The target is a DUF1830 domain-containing protein from Cyanobacteriota.

Target sequence: MDLELSYKRYQLDIPRGIWQEFFAQLTDEHRGRLITVKQLDQELGDFNVLCQKPLFSITYDQPDHSNDLMVTVNRFLGTREAVYAHRIVSPQAVSIVTDEDGAIQSCTITDEDYAQTVISFQFQRLSPPGGF

Starting minibinder: NEEEEFEKRIKAIYEEAKKSGSILEGLKKLVKKFKIKKEEAKKLYAKTSDENLRDILAVVIYIIMKQEKEQ

Computed backbone of the complex, before any changes:
């Protein structure tokens, strides 16, 4: 058995025409799942914007409106305090990384300044031993 | 040939899905209705130089992966 099959990943570019629907469905599937948001900047380097926070929503507002993408999280488990939001202005590209079952691992958004925002989805503990 | 016919089918499915109120839900239905094979979509995805077709195929592959998981 080839152990490398447990690490096979697919990078898929998501077309702009379906971003709004795509993120609405992604939100519905993963609301409450812990996410980490990193910003990758050529000048400032990599840094965490949000670390292991429960996903509330990811929404895209189309170009004839604000043309931005909003990542919103709850502050902490067991609290009702304000939903925190991270805004990505003028996104140019969206790609996702999935395993071979289509389970999302990360979503990368590239903006007009070529800065990248990486949303990492917490690994689910339902994985089988050794990836099979 | 079979690849050209498959490409035409993918494009036709996408155009039909665009007519619905939800492109993504339309694609989900049509991919299942026409029994689009994941492996054929992956092969064309790897070979095509048409960026629009590659983007459509990415969504189709994603949909099929998710549908297989749901049983």
């Amino acid at each position: 058995m080839d152990l490398e099959l447990s690490y096979k990943r697919y990078q898929l570019d998501i077309p702009r025409g379906i971003w709004q629907e795509f993120f609405a469905q992604l939100t519905d599937e993963h609301r409450g799942r812990l996410i980490t948001v990193k910003q990758l900047d050529q000048e400032l380097g990599d840094f965490n914007v949000l670390c292991q926070k429960p996903l509330f929503s990811i929404t895209y507002d189309q170009p004839d409106h604000s043309n931005d993408l909003m990542v919103t999280v709850n502050r902490f488990l067991g609290t009702r305090e304000a939903v925190y939001a991270h805004r990505i202005v003028s996104p140019q590209a969206v790609s996702i990384v999935t395993d071979e079952d289509g389970a999302i691992q990360s979503c990368t958004i590239t903006d007009e300044d070529y800065a990248q925002t990486v949303i990492s989805f917490q690994f689910q503990r339902l994985s089988p031993p050794g990836g099979f | 040939n079979e690849e050209e016919e498959f490409e035409k089918r993918i494009k036709a499915i996408y155009e039909e899905a665009k007519k619905s109120g939800s492109i993504l839900e339309g694609l989900k239905k049509l991919v299942k209705k026409f029994k689009i094979k994941k492996e054929e979509a992956k092969k064309l995805y790897a070979k095509t130089s048409d960026e629009n077709l590659r983007d459509i195929l990415a969504v189709v592959i994603y949909i099929i992966m998710k549908q297989e998981k749901e049983q």

All structures and binding effects described here are computational predictions, not experimental measurements.

Trial 1 combines V59L and M65E and is predicted to be deleterious. In the starting binder's fourth helix, Val59 rests against target Pro15 and Ile18, and Met65 against target Tyr10 and Gly102. The variant cannot be placed reliably, so its contacts are unknown. A glutamate may be unwelcome near the target's acidic loop, Asp99 to Asp101.

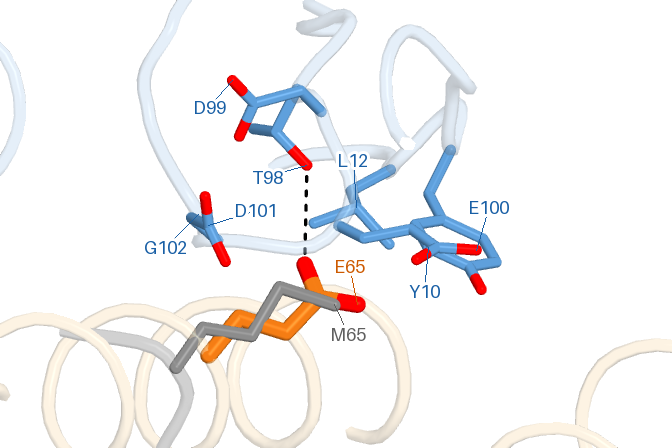
M65E near target Tyr10 and Asp99 to Gly102, with the old side chain gray, the new one orange and target residues blue. In every panel, a dashed line is a polar contact in that particular model; the description keeps to bonds found in a majority of the models.

In trial 2, I23V and Y62N make the design less likely to bind, by the model. Binder Ile23 contacts target Ile18 and Glu21, while binder Tyr62 covers target Leu12, Phe22, Ile96 and Thr98. No dependable complex emerges. A small, polar asparagine would plausibly leave that largely hydrophobic patch uncovered.

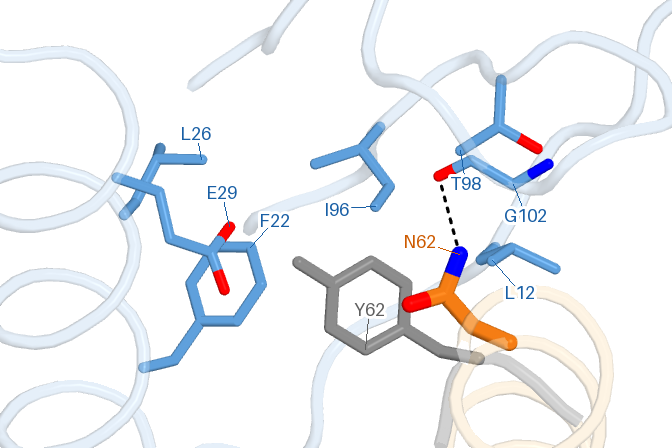
Y62N among target Leu12, Phe22, Ile96 and Thr98.

For S22Y, K42M and K69R in trial 3, the predicted effect is negative. The original side chains make hydrogen bonds to target Glu21 and Tyr10 and a salt bridge to target Asp101, respectively. The variant's position is too uncertain to show which change matters.

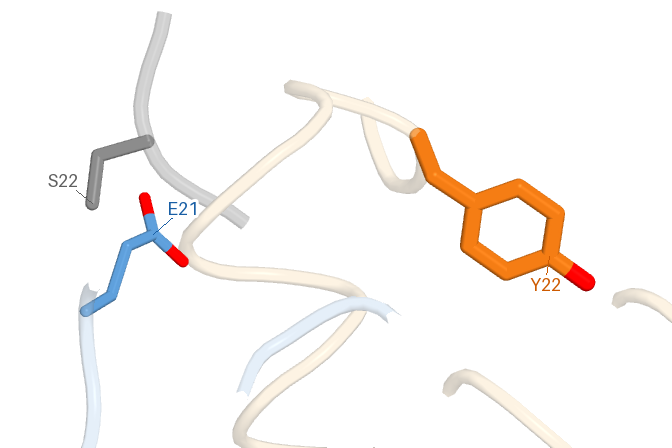
S22Y beside target Glu21, with the variant laid onto the earlier design's pose.

Trial 4, with A58L and K66H, is predicted to be deleterious. Binder Ala58 lies against target Leu12, and binder Lys66 pairs with target Glu29. Again the placement is unreliable, but leucine may crowd the first site, and a mostly uncharged histidine would poorly sustain the salt bridge.

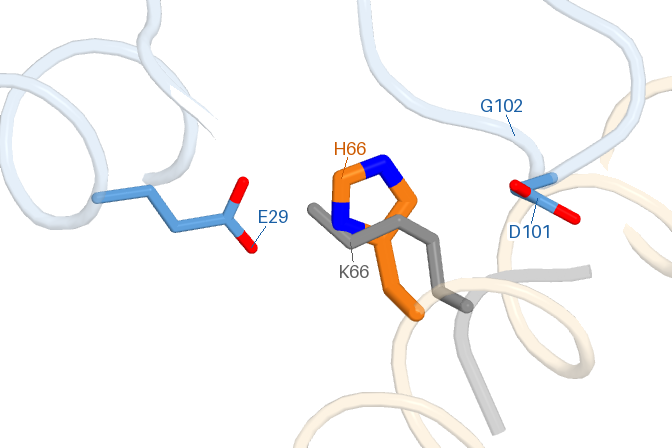
K66H near target Glu29, Asp101 and Gly102.

With I23P and K66R, the trial 5 design is far more likely to bind, by the model. Binder Arg66 keeps the salt bridge to target Glu29 and also reaches target Gly102. In the second helix, binder Pro23 gives up isoleucine's contact with target Ile18 and its backbone hydrogen bond to target Glu21, but binder Glu25 gains such a bond. Proline may help by settling the start of the helix, though neither replacement is tested alone. This design becomes the running best.

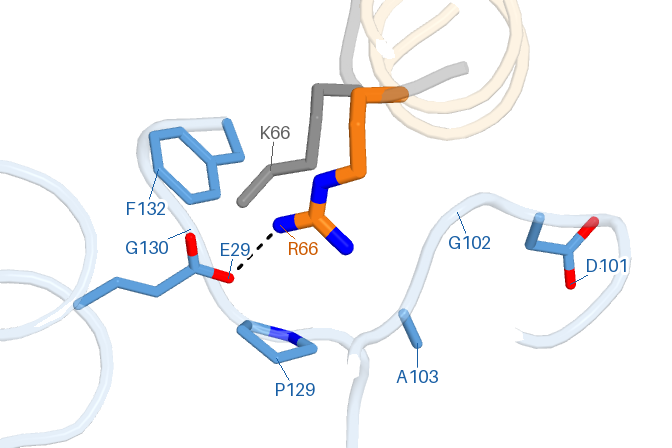
K66R with target Glu29, Asp101, Gly102 and Phe132.

Trial 6 introduces S22Y and R66N, and the predicted effect is strongly negative. The new tyrosine, in a binder loop, leans on target Glu21. The short, neutral asparagine loses the salt bridge to target Glu29, and binder Lys69 also lets go of target Asp101. Losing these charge pairs probably outweighs the added contact.

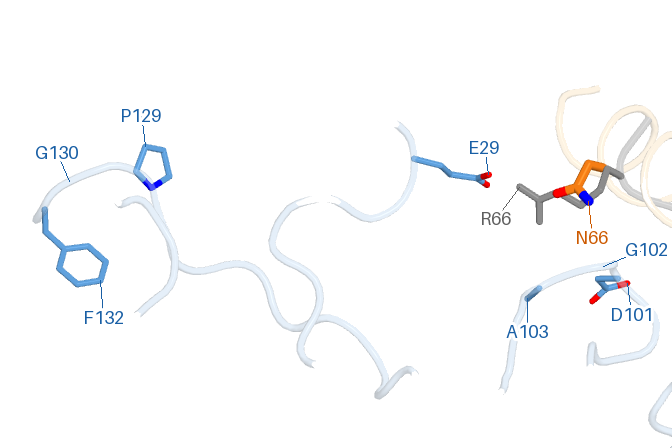
R66N near target Glu29, Asp101 and Gly102.

P23L and A58G, in trial 7, are predicted to be deleterious. Binder Leu23 contacts target Gly17 and Ile18 and restores the backbone bond to target Glu21, but binder Glu25 loses its own and binder Leu24 leaves target Phe22. Glycine withdraws from target Leu12, while binder Tyr45 gains a hydrogen bond to the backbone of target Gln11. More contact at position 23 does not guarantee a better design.

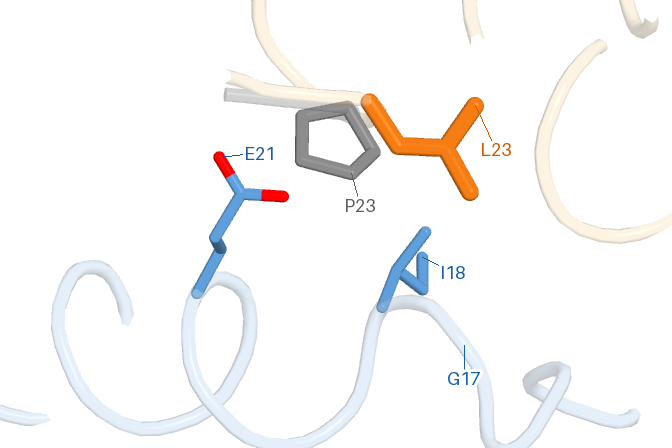
P23L beside target Gly17, Ile18 and Glu21.

Trial 8 pairs I56L with A58M and leaves the design much less likely to bind, by the model. Binder position 56 loses a marginal contact with target Pro15, while methionine extends alanine's contact with target Leu12 to Asp13. The contacts do not readily explain the loss, though bulk at 58 may hold the helix off the target.

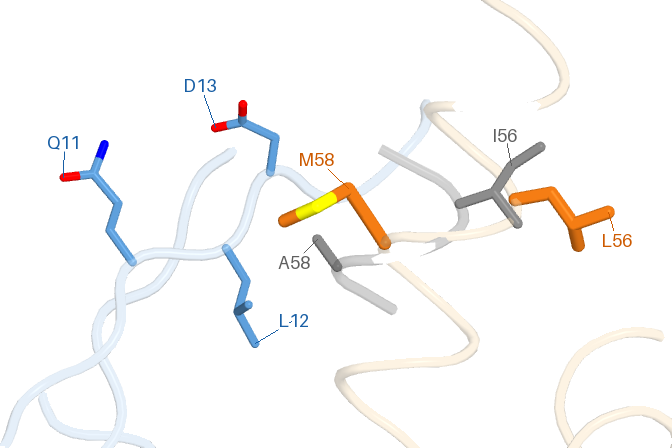
A58M and I56L with target Gln11, Leu12 and Asp13.

In trial 9, A58G and V59I are predicted to be highly beneficial. Isoleucine keeps valine's partners, target Pro15 and Ile18. Glycine only grazes target Leu12, and binder Ile61 contacts that residue as binder Tyr62 leaves it. Binder Tyr14 meets target Pro15, and binder Tyr45 bonds to the backbone of target Gln11. Removing a methyl group may let the surfaces settle closer, but A58G was also part of the loss in trial 7, so context appears to matter. Both replacements join the running best.

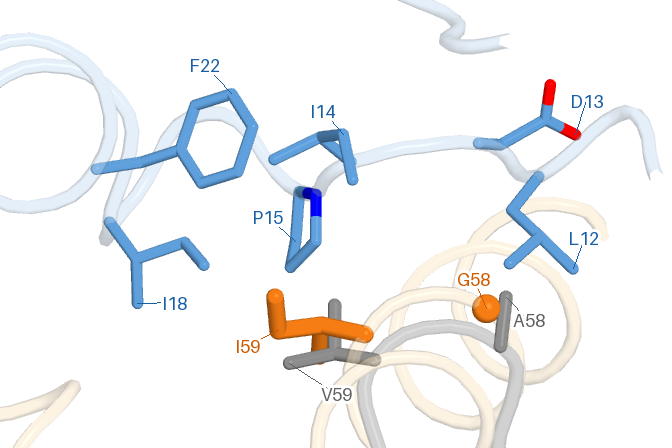
V59I and A58G against target Leu12, Asp13, Pro15 and Ile18.

The predicted effect of K42E, D55A and M65L in trial 10 is positive. In the third helix, binder Glu42 retains lysine's contacts with target Tyr10 and adds a salt bridge to target Lys8. Binder Ala55 stays against target Asp13 and Pro15 without aspartate's like charge. Binder Leu65 keeps target Tyr10 and Gly102 but no longer meets Glu100 and Asp101. Better charge matching is a plausible cause, and all three replacements enter the running best.

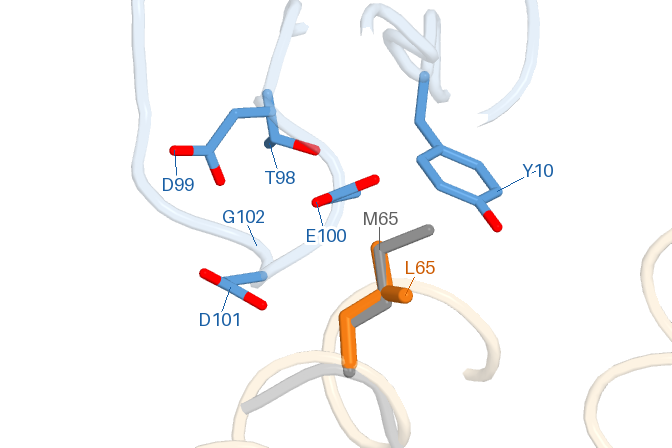
M65L with target Tyr10 and Thr98 to Gly102.

Trial 11 makes E25K and A55Y, which are predicted to be deleterious. Lysine removes a like charge beside target Glu21 and keeps the backbone bond, but loses glutamate's hydrogen bond to target Gln25. Tyrosine meets target Asp13 and Pro15, as alanine does. New contacts form around target Ile18, yet apparently do not offset the lost bond or the added bulk.

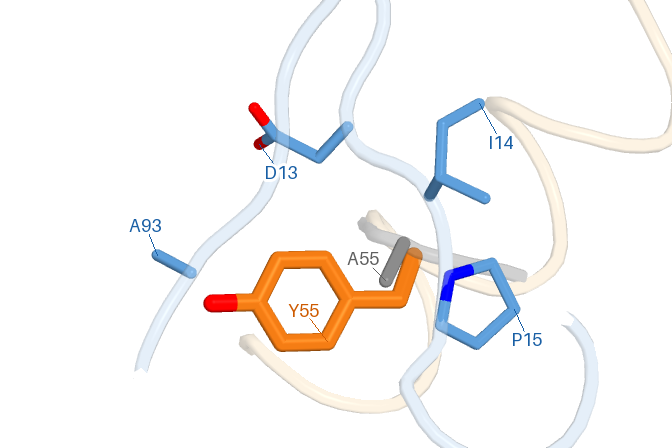
A55Y beside target Asp13, Ile14 and Pro15.

Y14V, E25N and A55I make the trial 12 design far less likely to bind, by the model. Asparagine preserves the hydrogen bonds to target Glu21 and Gln25. However, valine in the first helix no longer reaches target Pro15, and binder Ile55 loses target Asp13. Binder Tyr45 and Ile61 leave target Leu12, and Tyr45 loses a bond to the backbone of target Asp13, suggesting a disturbed fit along this strand.

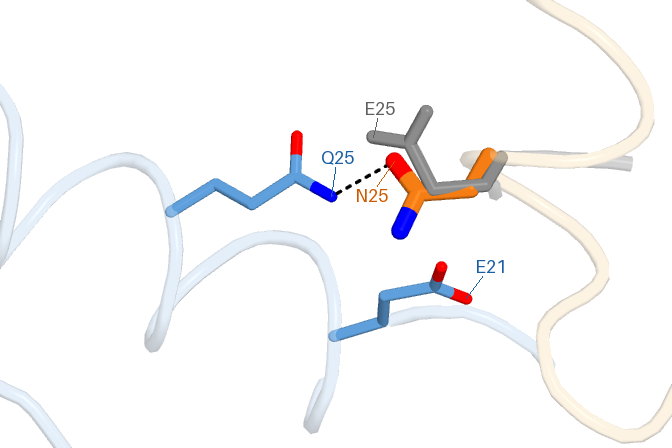
E25N with target Glu21 and Gln25.

Trial 13 tests K28T and R66Y, with a strongly negative predicted effect. Binder Lys28's hydrogen bond to target Gln25 disappears, as does the one from binder Glu25. Tyrosine cannot reproduce arginine's salt bridge to target Glu29. Both replacements thus weaken polar links to the same target helix, a likely cause of the decline.

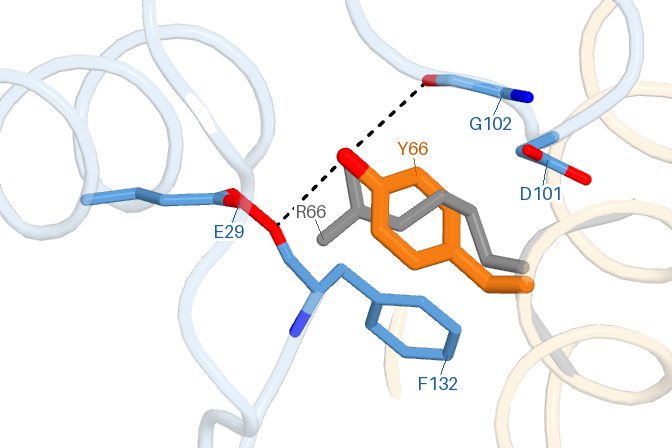
R66Y near target Glu29, Asp101 and Gly102.

In trial 14, K38Y, R54Q and A55I are predicted to be highly deleterious. Binder Tyr38 adds hydrogen bonds to target Lys8 and Tyr10, where lysine had little contact. However, binder positions 54 and 55 both lose target Asp13. As in trial 12, which shares A55I, binder Tyr45 loses its bond to that residue's backbone and binder Ile61 leaves target Leu12.

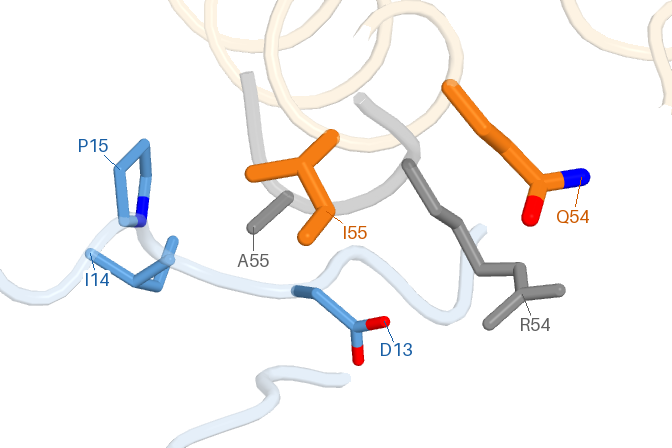
A55I and R54Q beside target Asp13, Ile14 and Pro15.

The trial 15 design, carrying L24P, K38I and E42Q, is much less likely to bind, by the model. No trustworthy complex results. Binder Leu24 normally lies against target Glu21, Phe22 and Gln25 and makes a backbone hydrogen bond to Glu21, which proline could not donate. Binder position 38 has little contact to lose, but glutamine at 42 would forfeit the salt bridge to target Lys8.

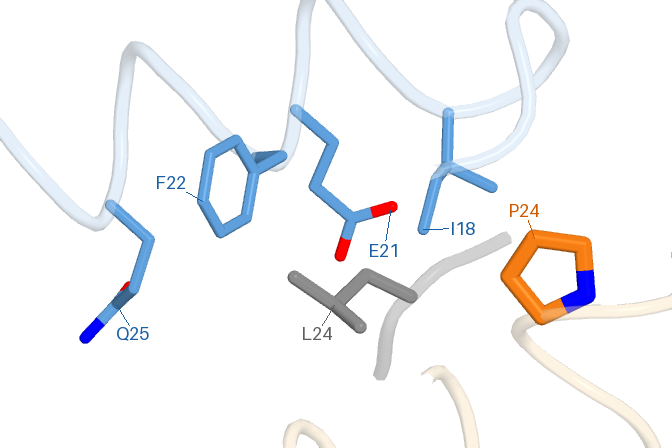
L24P with target Ile18, Glu21, Phe22 and Gln25.

Trial 16 restores two starting residues through G58A and R66K, and the predicted effect is strongly negative. Lysine keeps arginine's contacts with target Glu29 and Gly102. Alanine presses against target Leu12 and Asp13, while binder Tyr45 loses its contact with Leu12 and its bond to Asp13, and binder Tyr14 leaves target Pro15. The methyl group may act as a wedge, although the lysine could contribute too.

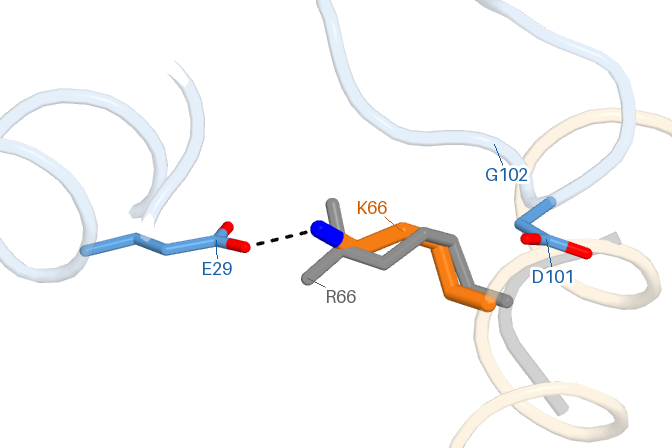
R66K near target Glu29, Asp101 and Gly102.

A55D, I59T and L65K in trial 17 are predicted to be very deleterious. Aspartate returns a like charge beside target Asp13, and threonine keeps target Ile18 but loses Pro15. Lysine retains leucine's contacts with target Tyr10 and Gly102, yet nearby binder Glu42 loses its hold on target Lys8 and Tyr10. Any of these changes could contribute.

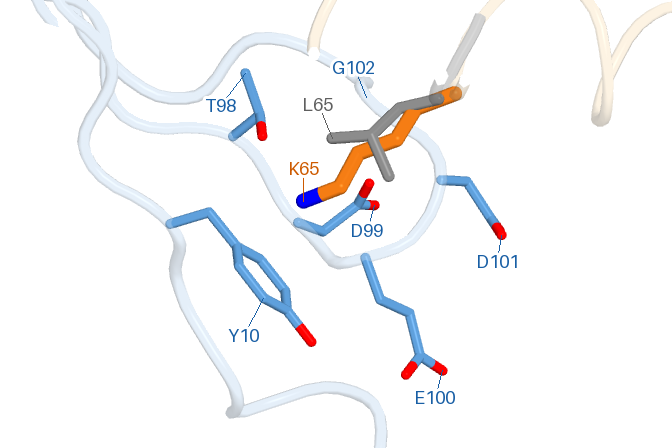
L65K with target Tyr10 and Thr98 to Gly102.

With A55V and K69R in trial 18, the predicted effect is negative. Valine keeps alanine's contacts with target Asp13 and Pro15, but binder Tyr45 loses its bond to the Asp13 backbone, as it does alongside isoleucine at 55. Arginine still touches target Asp101 but lacks lysine's salt bridge, so preserving a charge need not preserve its pairing.

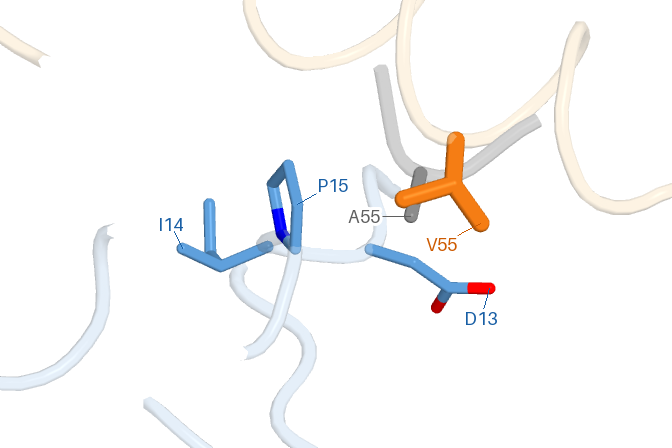
A55V beside target Asp13, Ile14 and Pro15.

Trial 19 brings together L24A, K28E and Y45W, making the design far less likely to bind, by the model. Alanine keeps the backbone bond to target Glu21 but falls short of Phe22 and Gln25. Binder positions 28 and 25 both lose their hydrogen bonds to target Gln25. Tryptophan still meets target Leu12 but, lacking tyrosine's hydroxyl, loses the bonds to the backbone of target Gln11 and Asp13.

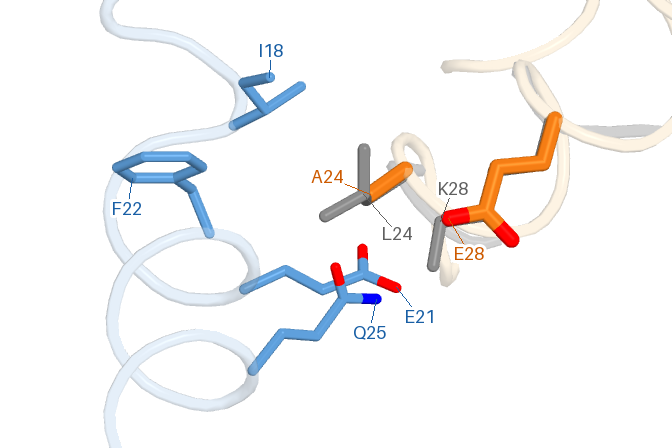
L24A and K28E with target Ile18, Glu21, Phe22 and Gln25.

The best design overall comes from trial 10. It carries I23P, K42E, D55A, A58G, V59I, M65L and K66R, has a confidently modelled interface, and is predicted to be far more likely to bind than the start.

Final minibinder: NEEEEFEKRIKAIYEEAKKSGSPLEGLKKLVKKFKIKKEEAEKLYAKTSDENLRAILGIVIYIILRQEKEQ

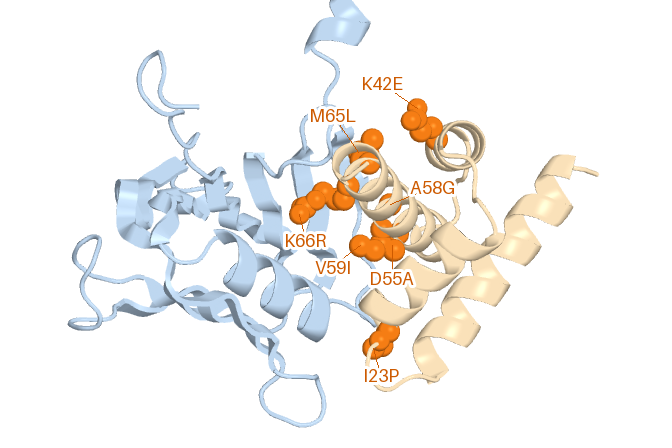
The final complex, with the target pale blue, the binder pale orange and side chains that differ from the start as orange spheres.

Because every trial changes several residues, the preferences at single positions are inferences. The predictions favor a hydrophobic center, with binder Tyr62 over target Phe22, Ile96 and Thr98, and binder Leu24 also reaching Phe22. Binder Ile59 and Tyr14 cover target Pro15, while binder Ile61 and Leu65 lie against target Tyr10. Along the target strand from Gln11 to Asp13, the favored arrangement is a small, uncharged residue at binder position 55 and glycine at 58, which seem to leave room for binder Tyr45 to bond to the backbone.

Around this center, the predictions favor matched charges: binder Glu42 with target Lys8, binder Arg66 with target Glu29, and binder Lys69 with target Asp101. They also favor proline at binder position 23, followed by backbone bonds from 24 and 25 to target Glu21, and hydrogen-bonding side chains at 25 and 28 for target Gln25. They disfavor designs with bulk at binder positions 55 or 58, an acid facing target Asp13, a charge at 65, a neutral residue at 66 or proline at 24, and added contacts alone are no assurance of improvement.